# Antibody variants against a bacterial STAS domain-containing protein

A histidine on a β-strand, flanked by loops and helices, marks the site where an antibody Fv is modelled on a bacterial STAS domain-containing protein. All structures and outcomes here are computed predictions, not measurements.

Target: MAIIECQPDLDIAAAATLHRQLLDALQTQQPLEIDGRAVRKIHTAVLQLFLSLMNEAKARAVPVHWRNPSPALLEGARLLGLAEPLGLEPDAGSR

Starting Fv: VH: QVQLVQSGAEVKKPGASVKVSCKAFGYTFTDYNIHWVRQAPGQGLEWVGWINLENGNSNYAQKFQGRVTMTRDTSISTAYMELSRLRSDDTAVYYCARFHFFKGYFVIWGQGTMVTVSS VL: DIQMTQSPSSVSASVGDRVTIACRASESISKYLNWYQQRPGKAPQLLIYAADNLHSGVPSRFSGSGSGTDFTLTINSLQPEDFATYYCQQYLRMPYTFGGGTKLEIK

The predicted pose of the binder on its target:
């Protein structure tokens, strides 16, 4: 199991390192946990990075669980219409 | 409405092949992986394998390796499972199920396809 | 492969009783375990996901607990519609595997 703890400010400067961490974690072939509790600010580019990760994880059949997504993370995803493809919507798996 | 609809029951002789279809409705077909799970009469559930519907990549449980092939036709939103060299112990209901990537569960299941293998 | 062992294989109980069903994994699966209900002639239906999360629309008399290797499904105040077979299922890694099932008979 791989756990990725997000930094409070997920800006363009953080993107390359985060991307590498996430890709390395996918190689474990076990569920990936992303802890979003600390996120206070998130740049659009980082939300798109998460979307690219989700597509890659789906291609590898690696489930991705969010832990404690912060209000800022949830709001950023919602405002860009990315809540569903990022798995940040309420109970989307019901009928 | 989101649903998976499977092809009808099949009766086969040992040594034959069967191809079960699973058609998706009410959602973007390639957004979710499809898994196949079977259940012999009076028995438990057994995972057969999965397919990524966008790129066609698949993985199968060891006991089915070499006998099962999972494919899809994205133009008609349909996944397929083909099992060859059938034997009597392949008699089972075969389910397709949509995997919820972020929650790790199966909520949307097909109705099941009974495959009976008898001489 | 990760083996999932359920107990008991069957249980007889009355409406209003509390029933517990156990599931043991052959190695630690953290909380990557789901519970399903299957009524005769029907596909399985999700009850509990990730060990202890109640799926939307599932009655609150169902609950799940555990982590690591030992997991429990509890049904409080059994109802007639709870007559079914129950399966645990791990998703730590493929092949995903199910427990052997627990048949719950009412009365």

Numbering is sequential along each chain. Antibody residues are labelled heavy or light; all others belong to the target.

Initially, light Y32 and light Y91 meet that histidine, H65, while heavy F101 and heavy F102 of CDR-H3 lie against M54 and V64. Each variant is built on and compared with the template, the best design so far.

## 1. Heavy Y32N and heavy N55R

Heavy Y32N with heavy N55R is predicted to boost binding, and both are carried forward. Where asparagine only grazed A59, the CDR-H2 arginine rests against it and forms a salt bridge with E56. Heavy N57 also gains a hydrogen bond to the A59 backbone. Heavy position 32 makes no consistent contact either way, so the arginine is the likelier cause, though it is not isolated.

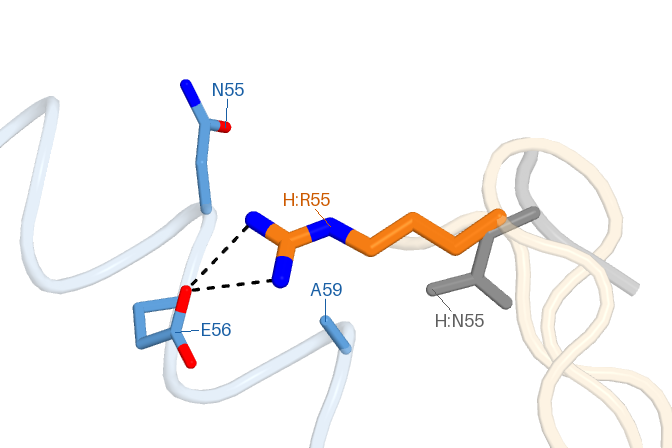
Heavy N55R is shown with the old side chain gray, the new one orange, and target N55, E56 and A59 blue. The close-ups each come from a single predicted structure, whose polar contacts are dashed; the discussion ignores those that don't recur across predictions.

## 2. Heavy N33V and heavy F101Y

Heavy N33V and heavy F101Y leave predicted binding about the same, so the template stands. Valine gives up a hydrogen bond to the K58 backbone. Tyrosine loses packing around M54 and P63 but preserves the main-chain bond with V64, which may matter more.

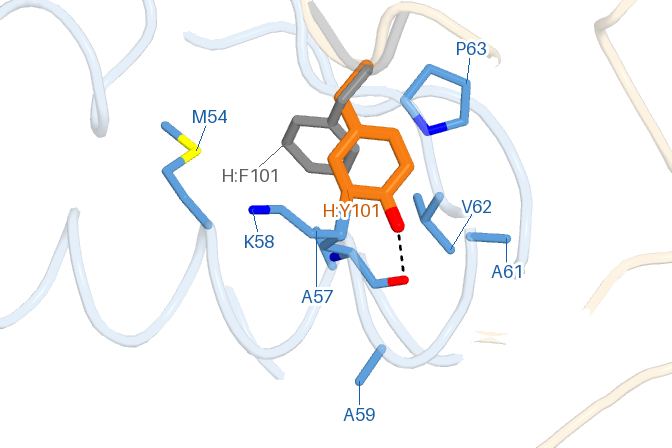
Heavy F101Y is shown with target M54, K58, A61 and P63.

## 3. Heavy F102R and light S30N

With heavy F102R and light S30N, the modelled interface deteriorates sharply. Phenylalanine covers M54, P85, L86 and G87, whereas arginine reaches only G87 and loses the backbone hydrogen bond to H65. A charge probably suits this nonpolar patch poorly. The light mutation removes just a glancing contact with M1.

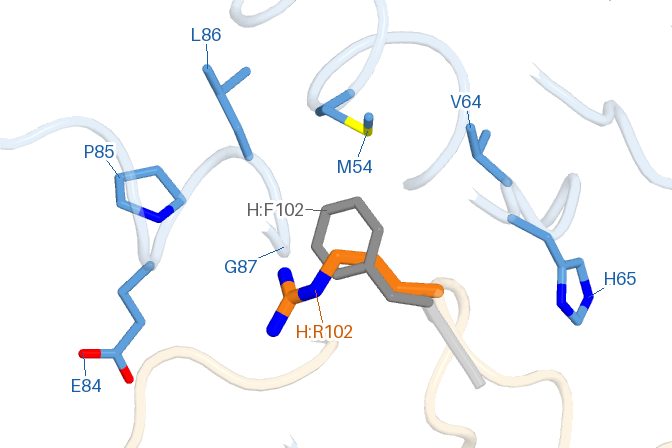
Heavy F102R appears beside target M54, P85, L86 and G87.

## 4. Heavy F29T and light L92V

The variant with heavy F29T and light L92V is about as likely to bind as the template, by the model, and is not retained. Heavy position 29 stays peripheral, near E84. In CDR-L3, the shorter valine trades packing against Q30 for faint contact along Q29–P31, apparently at little cost.

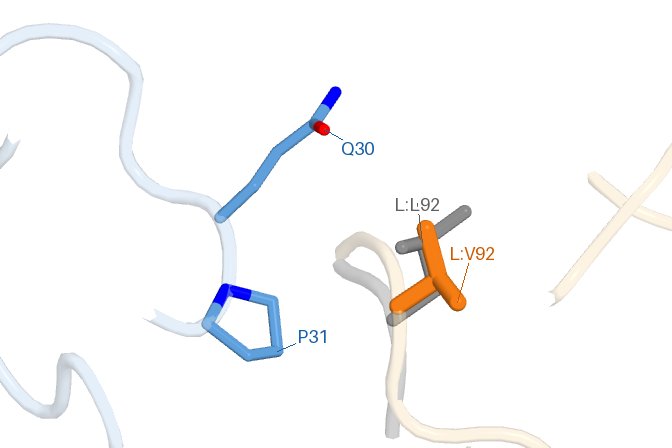
Light L92V is drawn with target Q30 and P31.

## 5. Heavy R55Y and light Y32K

Combining heavy R55Y with light Y32K is predicted to destabilize the complex greatly. The E56 salt bridge disappears. Lysine still reaches H65 but lacks the former tyrosine's packing against M1, P31 and E33 and its hydrogen bond to E33. The antibody shifts, losing heavy-chain contacts with M54, K58 and P63, which suggests that the light-chain ring helps position it.

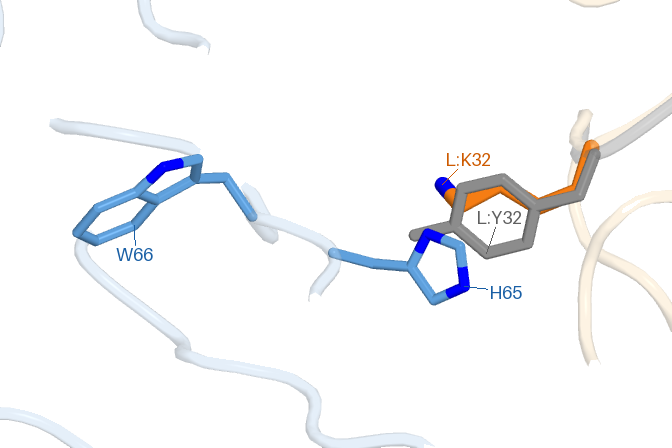
Light Y32K is shown near target H65 and W66, with the old binder laid onto the new pose.

## 6. Heavy N57Y and light L92T

After heavy N57Y and light L92T, the modelled interaction gets weaker. Tyrosine leans on A59 without asparagine's hydrogen bond to its backbone, threonine only skims Q29–P31, and light M94 leaves A61. Variant 4 tolerates similar light-chain changes, so the lost bond is a plausible cause, although threonine's polarity could contribute.

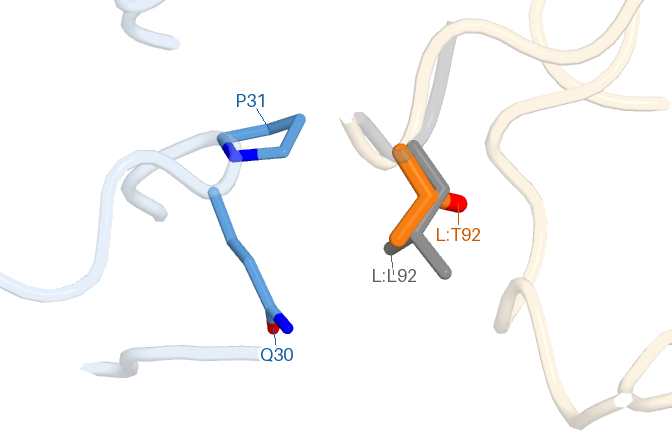
Light L92T appears with target Q30 and P31.

## 7. Light Y32L and light Y91D

Light Y32L and light Y91D make the antibody far less likely to bind, by the model. The tyrosines pack around P31 and H65 and hydrogen-bond to E33 and H65, respectively. Leucine retains only H65, which aspartate scarcely reaches. The pose moves and heavy F101 loses its bond with V64, consistent with the rings acting as an anchor.

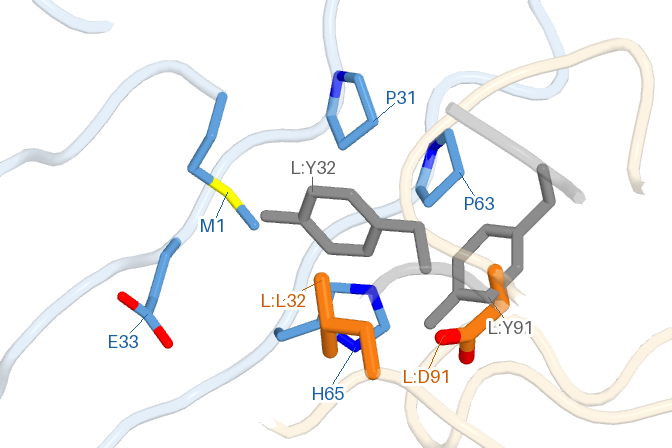
Light Y32L and light Y91D are drawn with target M1, P31, E33, P63 and H65.

## 8. Heavy F102I and light L92N

Heavy F102I paired with light L92N is predicted to diminish binding. Isoleucine keeps M54, L86 and G87 but loses P85 and the backbone bond to H65, perhaps because a branched chain covers less than a ring. Asparagine loosens the contact with Q30. A new salt bridge between light K31 and E33 does not offset these losses.

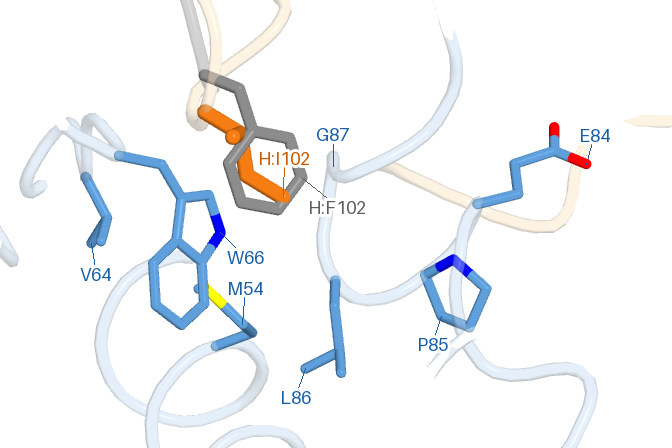
Heavy F102I is shown beside target M54, P85, L86 and G87.

## 9. Heavy L53P and heavy F101N

With heavy L53P and heavy F101N, the modelled interface improves, giving a new template. Asparagine gives up the ring's broad packing but adds a hydrogen bond to the V62 backbone while keeping the main-chain bond with V64. Heavy F102 now rests on V64 too. A small amide seems suited to this accessible backbone, although the proline, which like leucine makes no lasting contact, may help indirectly.

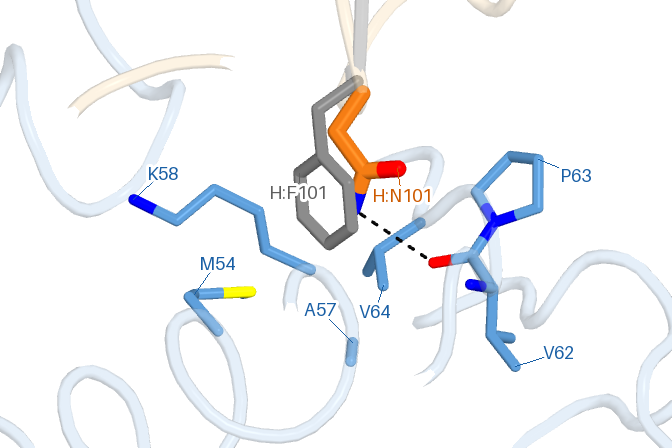
Heavy F101N appears with target K58, V62, P63 and V64.

## 10. Heavy N101V and heavy G104R

Under heavy N101V and heavy G104R, the modelled interaction gets much weaker. Valine packs along K58, V62 and P63 but cannot replace the amide's hydrogen bond. Arginine engages P63 and H65, while heavy F102 loses its bond to H65 and light Y32 its packing there. The larger residue may crowd the histidine's existing partners.

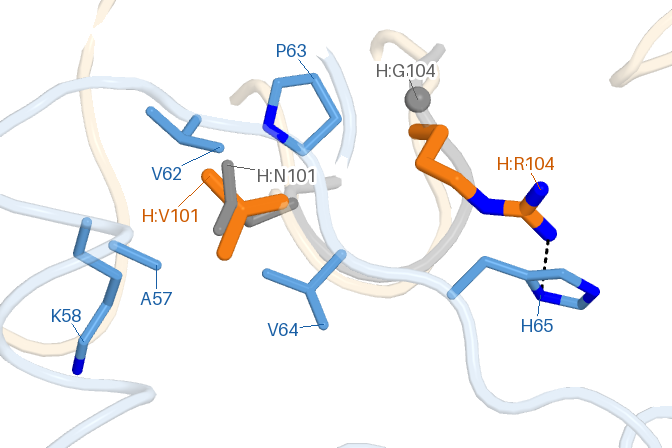
Heavy N101V and heavy G104R are shown with target V62, P63, V64 and H65.

## 11. Heavy F102H and light Y32A

Heavy F102H and light Y32A together are predicted to destabilize the complex. Histidine keeps much of phenylalanine's footprint and hydrogen-bonds to the P85 backbone, but no longer packs against V64 or P85. Alanine abandons P31, H65 and the E33 hydrogen bond. The missing tyrosine looks the greater loss, but the effects cannot be separated.

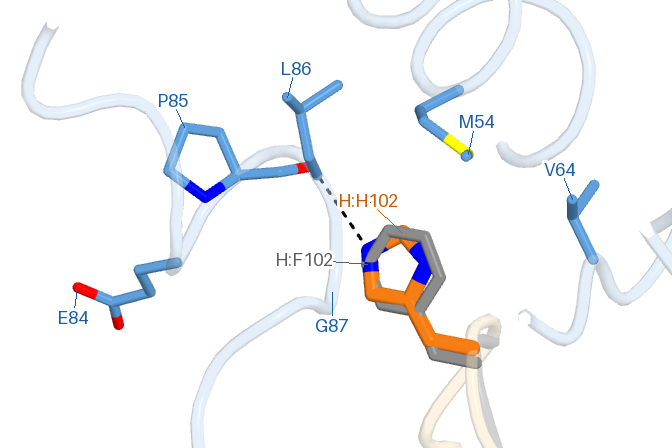
Heavy F102H is drawn with target M54, V64, P85 and L86.

## 12. Heavy W50I and heavy E54Q

Heavy W50I with heavy E54Q makes little difference to predicted binding, and neither is kept. Tryptophan lies over R60 and A61, whereas isoleucine merely brushes A61. Glutamine exchanges a marginal contact with K58 for one with target N55. This edge of the site appears forgiving.

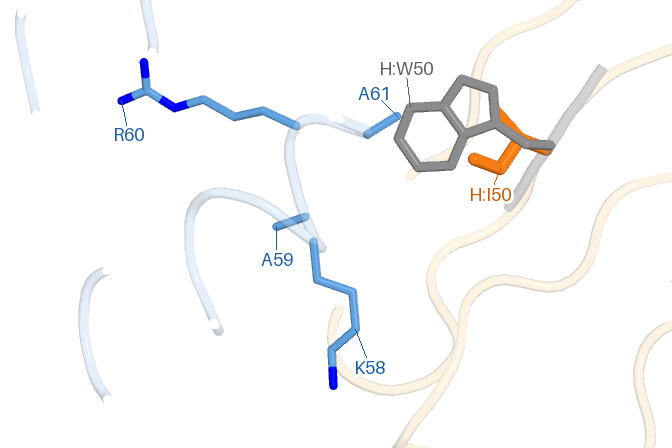
Heavy W50I is shown near target R60 and A61.

## 13. Heavy G104L

Heavy G104L alone leaves the antibody much less likely to bind, by the model. Glycine sits just within reach of H65, but the leucine variant cannot be placed reliably, so its contacts are unknown. As variant 10 also suggests, CDR-H3 may need glycine's small size or backbone freedom here.

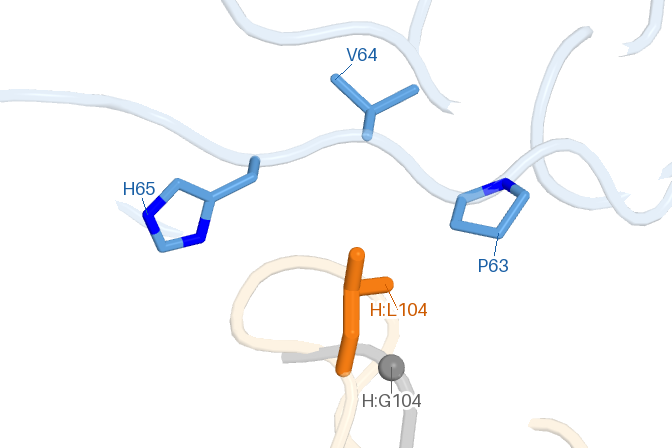
Heavy G104L appears with target P63, V64 and H65.

## 14. Heavy Y105A

Heavy Y105A is predicted to stabilize the complex and enters the template. Although the tyrosine meets G93 in the starting design, it has no persistent contact by this stage, and neither does alanine. The contacts do not explain the gain.

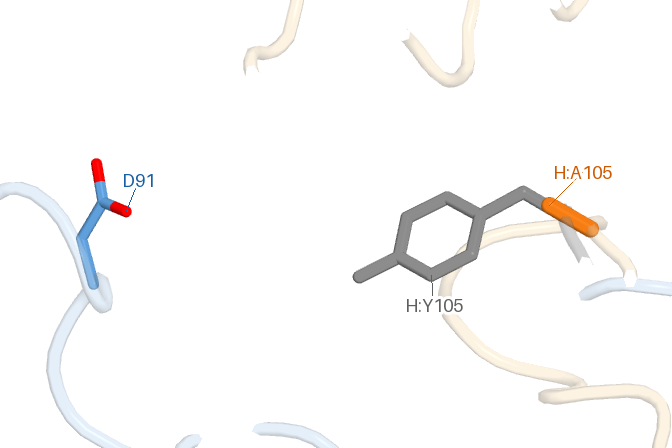
Heavy Y105A is drawn with target D91.

## 15. Heavy R55K

With heavy R55K, the modelled interaction is essentially unchanged, and arginine stays. Lysine reproduces both the E56 salt bridge and the packing against A59, so either long, positive side chain seems to serve.

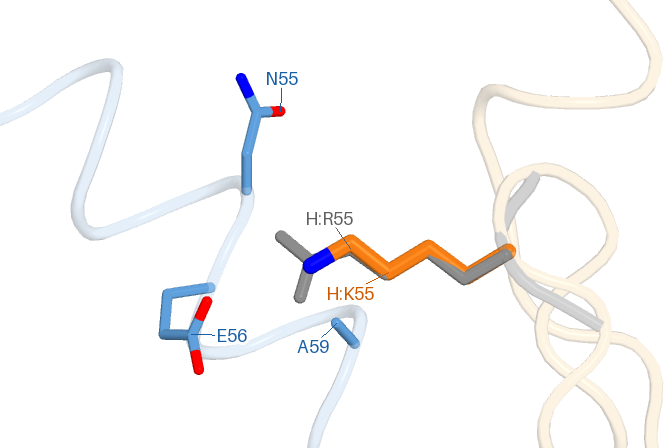
Heavy R55K is shown beside target N55, E56 and A59.

## 16. Heavy N32W and heavy R55Y

Heavy N32W and heavy R55Y neither boost nor diminish predicted binding appreciably, leaving the template in place. Tyrosine keeps A59 but forfeits the salt bridge, while tryptophan swaps a slight contact with K58 for packing against R95. Either that packing compensates or the bridge contributes little, and the latter would point to light Y32K as the main problem in variant 5.

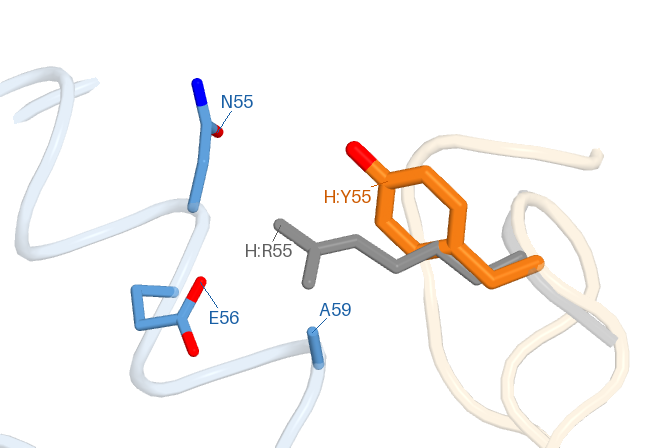
Heavy R55Y appears with target N55, E56 and A59.

## The final design and what the predictions favor

The best design is variant 14, carrying heavy Y32N, L53P, N55R, F101N and Y105A. By the model, it is far more likely to bind than the starting Fv, and its interface is confidently predicted.

Final Fv: VH: QVQLVQSGAEVKKPGASVKVSCKAFGYTFTDNNIHWVRQAPGQGLEWVGWINPERGNSNYAQKFQGRVTMTRDTSISTAYMELSRLRSDDTAVYYCARFHNFKGAFVIWGQGTMVTVSS VL: DIQMTQSPSSVSASVGDRVTIACRASESISKYLNWYQQRPGKAPQLLIYAADNLHSGVPSRFSGSGSGTDFTLTINSLQPEDFATYYCQQYLRMPYTFGGGTKLEIK

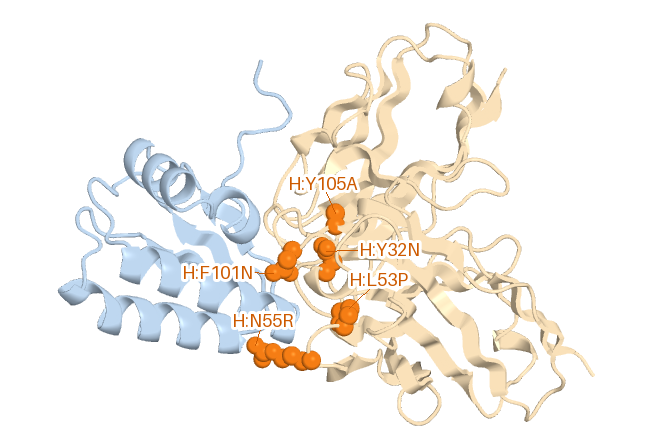
The whole final complex is shown with the target pale blue, the binder pale orange, and side chains that differ from the start as orange spheres.

The predictions favor a binder centred on V62–H65. Tyrosines at light positions 32 and 91 supply packing around P31 and H65 and hydrogen bonds to E33 and H65. Heavy position 101 pairs with the V64 backbone, preferably as an asparagine that also bonds to V62. Phenylalanine at heavy 102 covers the nonpolar patch at M54, P85 and L86.

In CDR-H2, the predictions favor asparagine at heavy 57 for the A59 backbone, and arginine or lysine at heavy 55 to reach A59 and E56, though the charge may be dispensable. Alanine is preferred to tyrosine at heavy 105. Bulk in place of heavy G104 is the clearest thing to avoid. Paired mutations also argue against a positive charge at heavy 102 and against removing the light-chain rings beside H65.